# Editing a minibinder against a Panacea domain protein

The target is an antitoxin SocA-like Panacea domain-containing protein from Bacteroidota.

Target sequence: MVYKALDIANKILAQTSRSTYDEPISNLKLQKLLYYMQGFHIACFGEPLFDEDIEAWLYGPVVPCIYEQFKSNGNKGIEYSGGVITLSGKEEALFNEVYRVYGAYSAIGLMNMTHEEMPWKSTETGQGNIISKDKLRIFFKKRLK

Starting minibinder: MRLSDEEFDRVLRRQARTLAPSFEALEELIREGDPAGAGEEREEFRREIAADVARTLAILRRARRDR

Predicted starting complex, target first:
Amino acid sequence: MVYKALDIANKILAQTSRSTYDEPISNLKLQKLLYYMQGFHIACFGEPLFDEDIEAWLYGPVVPCIYEQFKSNGNKGIEYSGGVITLSGKEEALFNEVYRVYGAYSAIGLMNMTHEEMPWKSTETGQGNIISKDKLRIFFKKRLK
Amino acid sequence: MRLSDEEFDRVLRRQARTLAPSFEALEELIREGDPAGAGEEREEFRREIAADVARTLAILRRARRDR
Repeated sequence: MVYKALDIANKILAQTSRSTYDEPISNLKLQKLLYYMQGFHIACFGEPLFDEDIEAWLYGPVVPCIYEQFKSNGNKGIEYSGGVITLSGKEEALFNEVYRVYGAYSAIGLMNMTHEEMPWKSTETGQGNIISKDKLRIFFKKRLK
Repeated sequence: MRLSDEEFDRVLRRQARTLAPSFEALEELIREGDPAGAGEEREEFRREIAADVARTLAILRRARRDR
């Protein structure tokens, strides 16, 4: 199933830890988590989680429409308390696992990781330069092993 | 709430993993100088590094107090 990127972003933001020591999710971190959610979803299920494009910006992958949605937050943690979409059982399980692994990193840590990965590295840096879904599929299929 | 030694160690290790990438990013930013055309994105990135360090320090201070 294909979802709106904003619905996935809000699902990410709705993840709440009981620990008072967890890092809040800034706009930069949200963009990197969306990138990993999309990449693993394509690799596991053969279809995108969302149709919106991911671009190769200077500081890593960005979903521009989501970036603009949360630009006013700057580098502050984003709060969300609205409705949260439900994914299918397998999609939900993958979402939770990706969040568990990658949500543990800082925004800067995730950015550094994406800078070393084929999808971002092989795409010319600049707003408007789309990281193709084929590159995501190729890279993330290898990451699943 | 009071942290066990084990819980405190987990907080410390998590924050150390966060600080290392931020320090590396800061060194790279300084080494590169202020490249023309980077503008708004570079400024936002610089602020993100500063915020990341500040949040990490605040977490460590709170965990020490809670120990």

Every structure and binding outcome here is computed, and none has been measured.

## Round 1: P21N

Q: The starting binder has no reliable placement on the target, so its Pro21, in helix 1, has no known partner. What does P21N do?

A: It brings a predicted gain and becomes the current lead. Asn21 rests against target Gly109. Replacing proline restores a backbone NH, which may steady the helix.

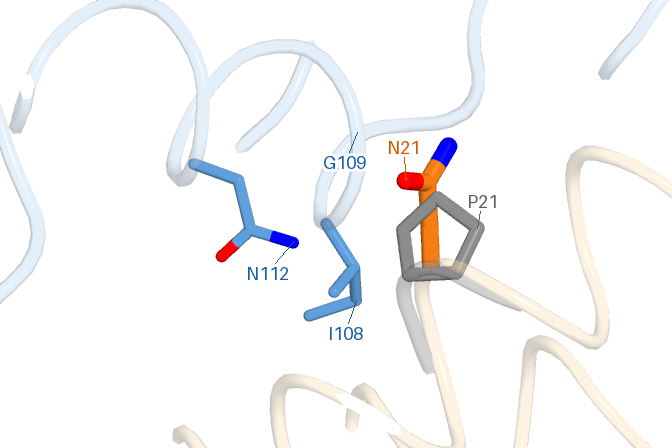
P21N near target Ile108, Gly109 and Asn112, with the old side chain gray, the new one orange and target residues blue. Each close-up shows one of several predicted models, with close polar atoms joined by dashes; the text follows the consensus of the predictions, so the two can differ.

## Round 2: R17F

Q: Binder Arg17, in helix 1, hydrogen-bonds to the backbone of target Ala104 and leans on Tyr105. How does R17F fare?

A: The result is a predicted loss, with no dependable binding pose. A rigid aromatic ring may be an awkward fit here.

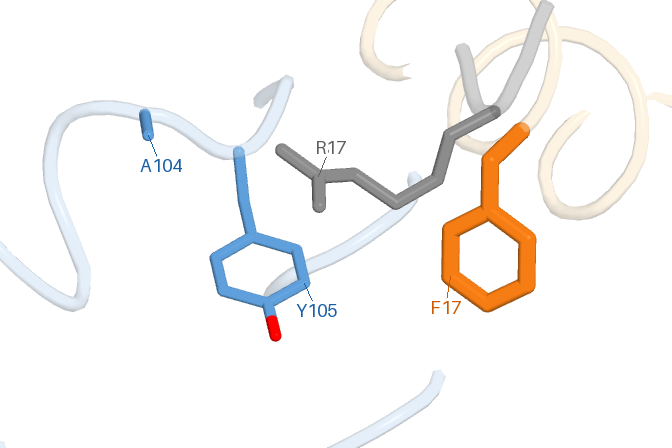
R17F by target Ala104 and Tyr105, with the variant laid onto the earlier pose.

## Round 3: S22N and A51Q

Q: Binder Ser22 in helix 1 grazes target Ile108, and binder Ala51 in helix 2 lies against target Asn75. What follows from S22N with A51Q?

A: A large predicted loss follows, and the placement becomes uncertain. Both side chains grow, so either could crowd the interface.

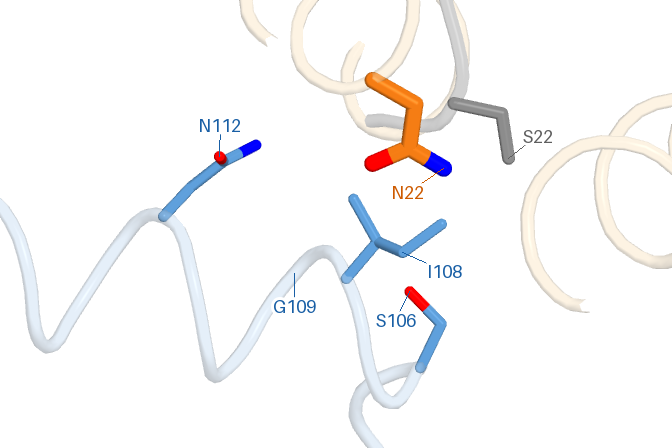
S22N near target Ser106, Ile108, Gly109 and Asn112.

## Round 4: R14A

Q: In helix 1, binder Arg14 forms a salt bridge with target Asp22 and a hydrogen bond to the Tyr21 backbone. What happens with R14A?

A: This edit gives a predicted loss and no trustworthy pose. Alanine can make neither bond, which suggests that arginine helps anchor the helix to this acidic target loop.

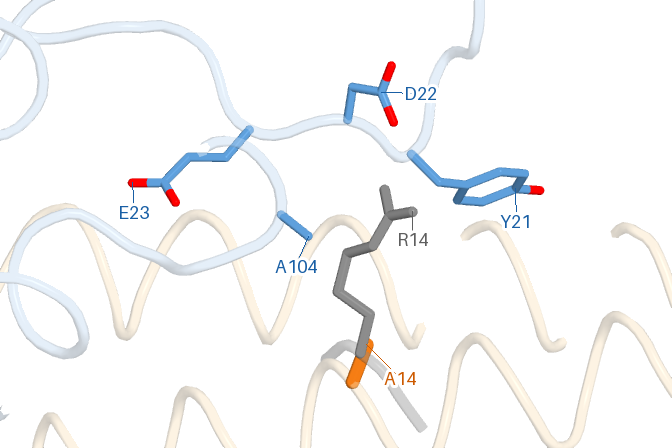
R14A beside target Tyr21, Asp22, Glu23 and Ala104.

## Round 5: V11I and R17V

Q: Binder Val11, in helix 1, touches target Tyr21, while binder Arg17 contacts target Ala104 and Tyr105. What do V11I and R17V do together?

A: Predicted binding is essentially unchanged, and the current lead stays. Ile11 still meets target Tyr21, while Val17 has no lasting contact. Arginine's interactions at 17 therefore look dispensable, unless Ile11 compensates.

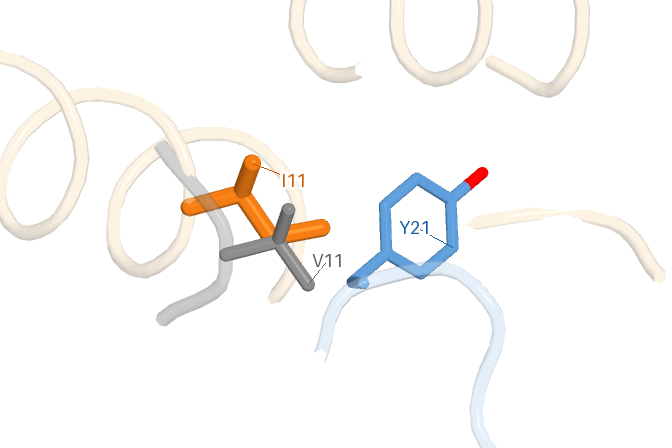
V11I next to target Tyr21.

## Round 6: E32Q and A51H

Q: Binder Glu32, in helix 1, brushes target Tyr59, and binder Ala51 sits against target Asn75. How do E32Q and A51H turn out?

A: They produce a predicted loss, leaving the binding position unresolved. Bulk at 51 is again a suspect, although the missing charge at 32 could also matter.

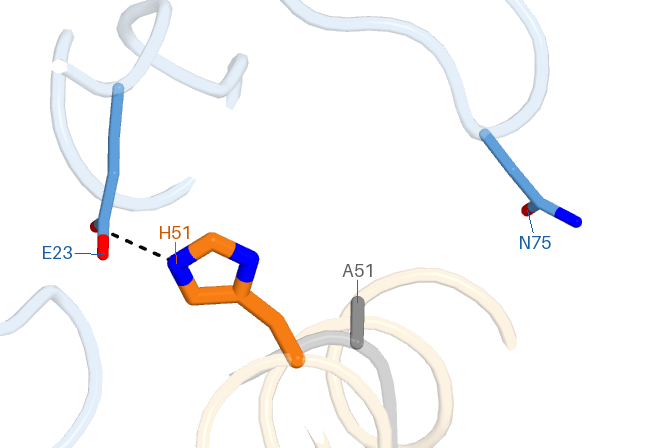
A51H near target Glu23 and Asn75.

## Round 7: E24Q and A25S

Q: In helix 1, binder Glu24 and Ala25 lightly touch target Asn112 and Ile108, respectively. What is the effect of E24Q with A25S?

A: The pair registers a predicted loss, without a settled pose. Serine favors helices less than alanine and puts a hydroxyl near a hydrophobic side chain, but E24Q may share the blame.

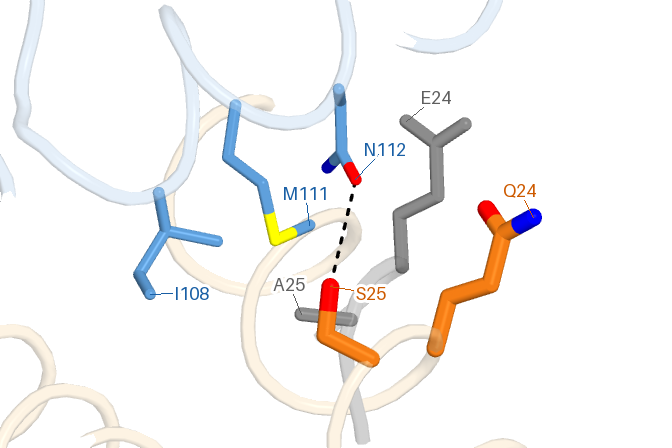
A25S and E24Q near target Ile108, Met111 and Asn112.

## Round 8: E24H, A25D and I59R

Q: Binder Glu24 and Ala25 still skim target Asn112 and Ile108, and binder Ile59 in helix 2 lies against target Tyr21. What comes of E24H, A25D and I59R?

A: The predicted loss is large, and no reliable pose emerges. Putting charges at 25 and 59, both facing nonpolar surfaces, is a plausible cause, though no edit is isolated.

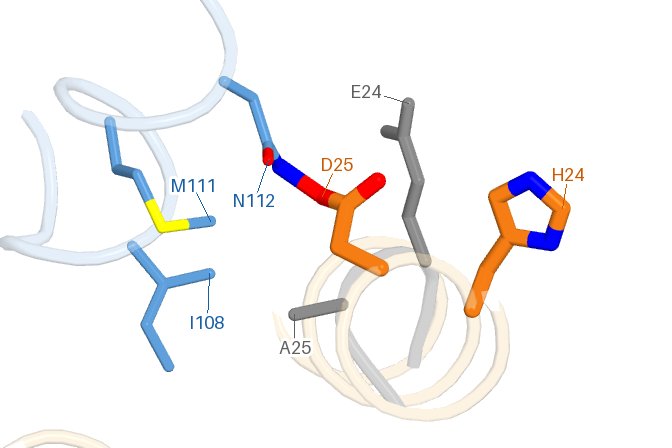
A25D and E24H near target Ile108, Met111 and Asn112.

## Round 9: Q15K

Q: Binder Gln15, in helix 1, has no persistent target contact. What does Q15K change?

A: It yields a predicted gain and is carried forward. Lys15 forms a salt bridge with target Glu23 and hydrogen-bonds to the Tyr21 backbone, so its positive charge probably suits this acidic loop. Elsewhere, binder Arg17 loses its contacts, Ile59 reaches target Glu23, and binder Glu48 moves from target Ile108 to Asn75.

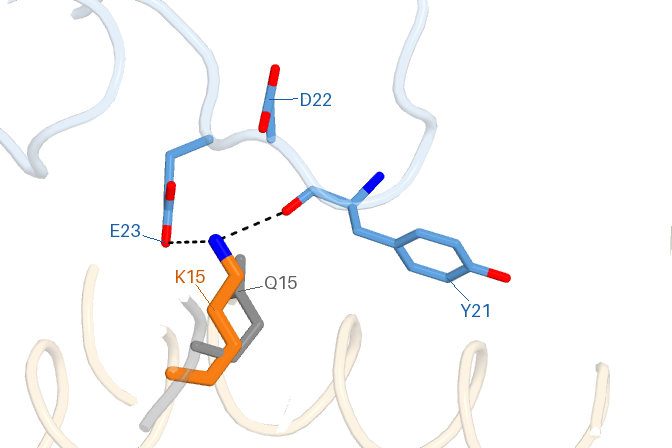
Q15K beside target Tyr21, Asp22 and Glu23.

## Round 10: R17I, E44M and I59V

Q: Binder Arg17 now has no steady partner. In helix 2, binder Glu44 hydrogen-bonds to target Tyr67, and binder Ile59 touches target Tyr21 and Glu23. How do R17I, E44M and I59V fare?

A: Together they deliver a predicted gain, and all three enter the current lead. Ile17 meets target Ala104, Met44 meets target Tyr59, and Val59 keeps the old partners.

Binder Arg14 adds contacts with target Ala104 and the Arg100 backbone, and binder Lys15 adds a salt bridge to target Asp22. Binder Glu40 and Glu41 release target Lys71, Trp57 and Leu58. New nonpolar packing may favor this shifted fit, but no single edit can take the credit.

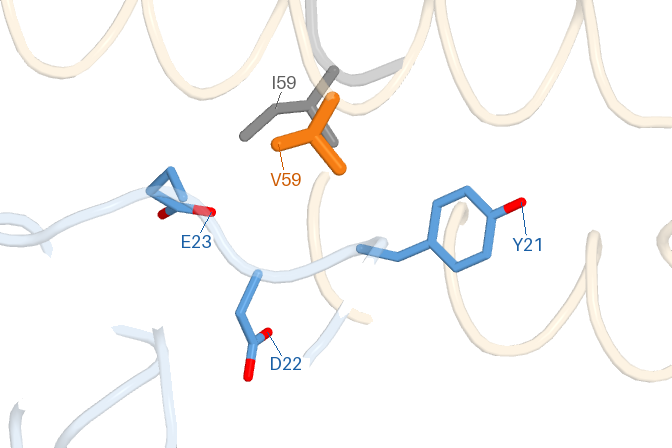
I59V near target Tyr21, Asp22 and Glu23, with the old binder laid onto the new pose.

## Round 11: R31G

Q: Binder Arg31, in helix 1, makes no regular contact with the target. What does R31G do?

A: A predicted loss results. Gly31 has no partner either, so contacts offer no explanation. Glycine's flexibility may weaken the helix.

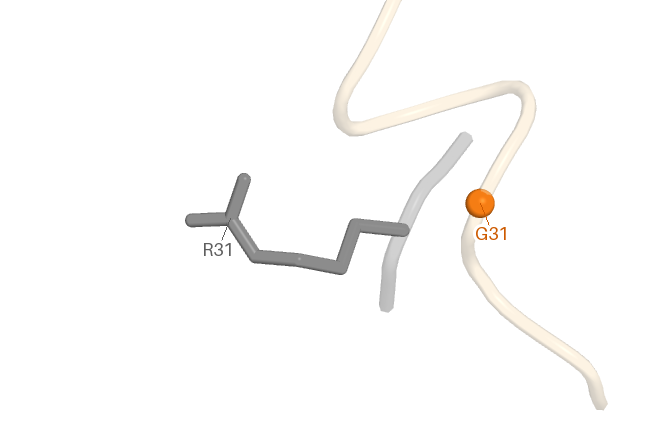
R31G, with no target residue close enough to draw.

## Round 12: L3I, K15R and N21G

Q: Binder Leu3, in a loop, touches target Tyr21. Binder Lys15 bonds to target Asp22, Glu23 and the Tyr21 backbone, while binder Asn21 now rests on target Tyr105 and hydrogen-bonds to Ser106. What happens with L3I, K15R and N21G?

A: The trio causes a large predicted loss, and the pose becomes doubtful. N21G is a likely contributor because it removes a hydrogen-bonding side chain, but the two milder edits cannot be cleared.

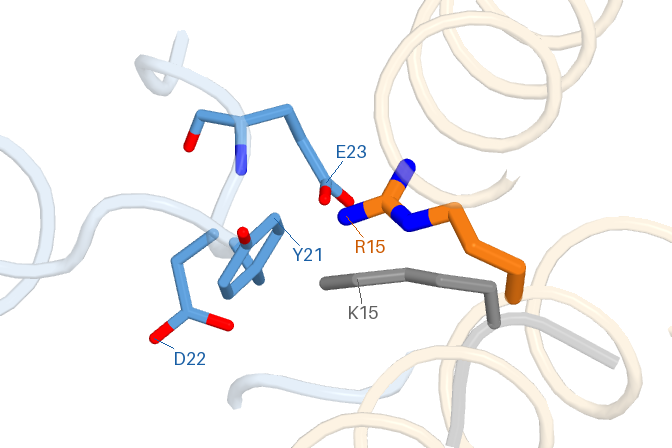
K15R by target Tyr21, Asp22 and Glu23, with the variant laid onto the earlier pose.

## Round 13: M44E and A51E

Q: Binder Met44 lies against target Tyr59, and binder Ala51 just reaches target Asn75. How do M44E and A51E work out?

A: They lead to a large predicted loss. Glu44 returns to target Tyr67 and makes a backbone hydrogen bond to Asn75, which Glu51 also touches. Binder Glu40 and Glu41 regain their earlier partners, while Arg14 loses target Asp22, Arg100 and Ala104. The pair seems to undo the shift of round 10, at the expense of Arg14's hold.

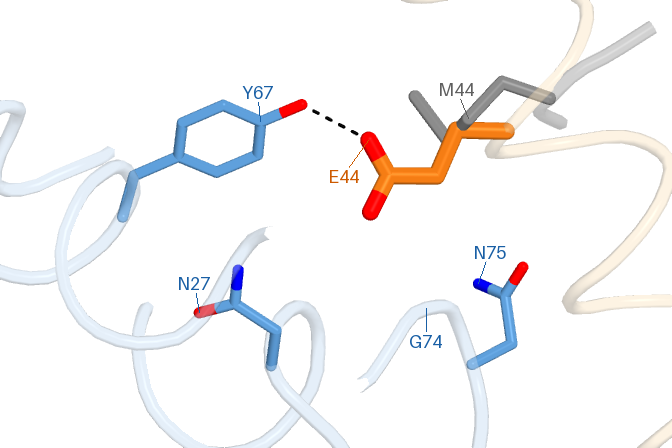
M44E near target Asn27, Tyr67, Gly74 and Asn75, with the old binder laid onto the new pose.

## Round 14: V11L and S22D

Q: Binder Val11 contacts target Tyr21, and binder Ser22 now brushes target Ser106. What do V11L and S22D bring?

A: Here the prediction is a large loss. Leu11 stays on target Tyr21, and Asp22 grazes target Ile108. Despite new contacts in helix 2, binder Arg14 loses target Arg100 and Ala104, and binder Lys15 loses target Asp22. Either edit could be displacing helix 1, though round 3 also hints that position 22 has little room.

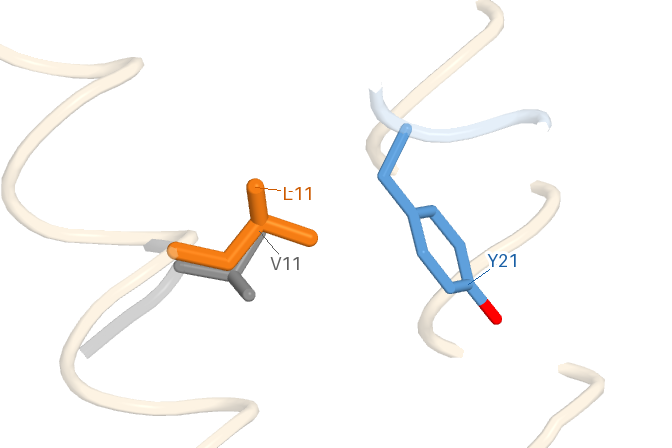
V11L next to target Tyr21, with the old binder laid onto the new pose.

## Round 15: S4T and A51G

Q: Binder Ser4, in a loop, has no stable target contact, and binder Ala51 only skims target Asn75. What is the effect of S4T with A51G?

A: The pair gives a predicted gain and becomes the current lead. Neither new residue holds a target contact, but the binder's hydrogen bond with target Asn75 passes from Arg55 to the backbone of Arg47. Glycine may leave room for that loop, consistent with the predicted losses whenever 51 grew. Thr4 could also contribute.

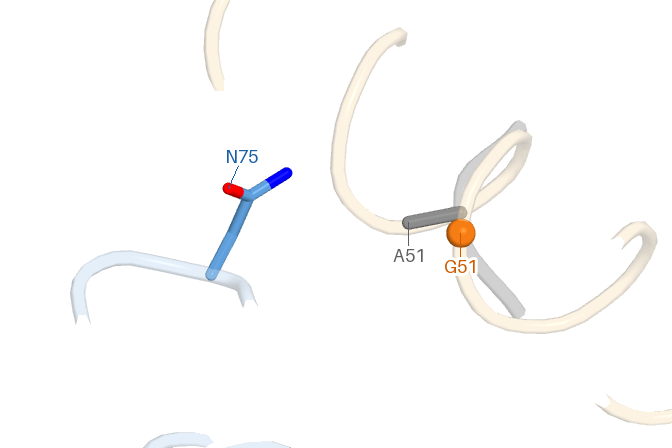
A51G near target Asn75.

## Round 16: R62F

Q: Binder Arg62, in helix 2, lightly contacts target Thr20, Tyr21 and Asp22. How does R62F fare?

A: It incurs a large predicted loss, with no dependable placement. Such light contacts hardly explain the size, but a flexible positive side chain may suit this acidic loop better than a hydrophobic ring.

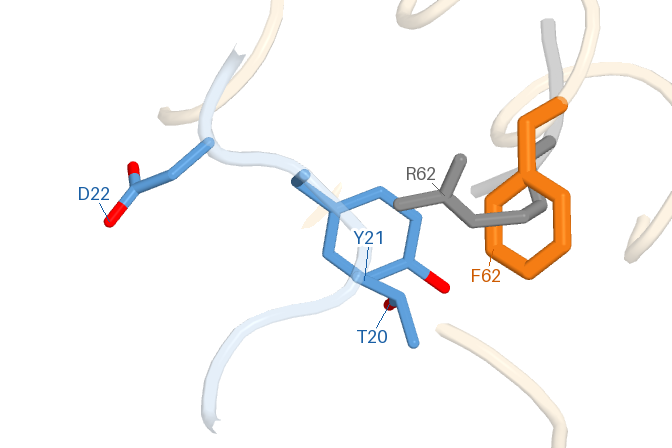
R62F near target Thr20, Tyr21 and Asp22.

## Round 17: D52V

Q: In helix 2, binder Asp52 sits against target Ser106 and hydrogen-bonds to the Ala107 backbone. What does D52V do?

A: The outcome is a large predicted loss and an uncertain pose. Valine's side chain cannot accept a hydrogen bond, so it probably leaves the target's backbone NH without a partner.

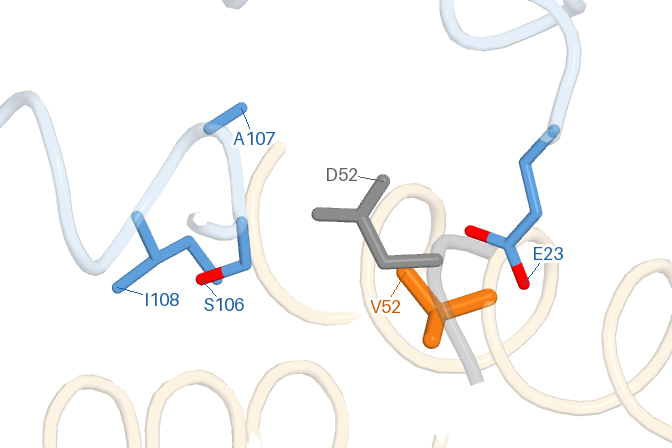
D52V near target Glu23, Ser106, Ala107 and Ile108.

## Round 18: L3N

Q: Binder Leu3 rests on target Tyr21 from its loop. What follows from L3N?

A: Predicted binding suffers a large loss. Asn3 holds no target contact, binder Arg14 loses target Arg100 and Ala104, and binder Glu40 and Glu41 return to their old partners. Leucine's hydrophobic contact with the ring probably helps hold this end in place.

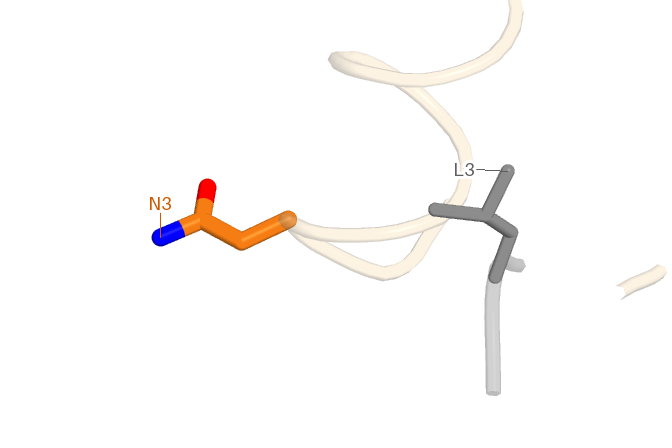
L3N, with the old binder laid onto the new pose and no target residue close enough to draw.

## What this target wants

The best design is that of round 15, carrying S4T, Q15K, R17I, P21N, E44M, A51G and I59V. It shows a large predicted gain over the start and a confidently modelled interface.

Final minibinder: MRLTDEEFDRVLRRKAITLANSFEALEELIREGDPAGAGEEREMFRREIAGDVARTLAVLRRARRDR

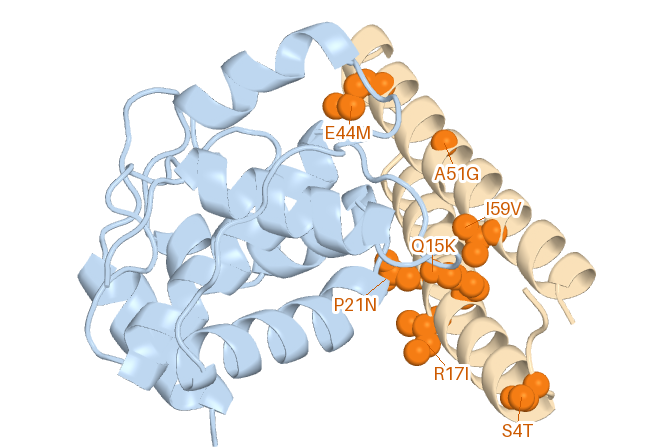
The final complex, with the target pale blue, the binder pale orange and side chains that differ from the start as orange spheres.

The predictions favor nonpolar side chains around target Tyr21, supplied by binder Leu3, Val11, Val59 and Ala63, with Asp66 adding a hydrogen bond. Beside that ring, target Asp22 and Glu23 call for positive charge from binder Arg14 and Lys15.

Along target Ala104 to Ala107, hydrogen bonding is favored, through binder Thr18, Asn21 and Asp52, with Ile17 packing alongside. Target Ile108 and Tyr59 take mostly hydrophobic partners: binder Ala25, Phe45 and Ile49 meet the former, and Met44 and Phe45 the latter. Binder Glu48 and Arg55 add hydrogen bonds to target Ser26 and Pro24, though several of these positions were never edited.

Single edits argue against alanine at binder position 14, phenylalanine at 17 or 62, proline at 21, glycine at 31, valine at 52 and asparagine at 3. More tentatively, since the evidence comes from combined edits, the predictions favor keeping 22 and 51 small and 25, 44 and 59 nonpolar.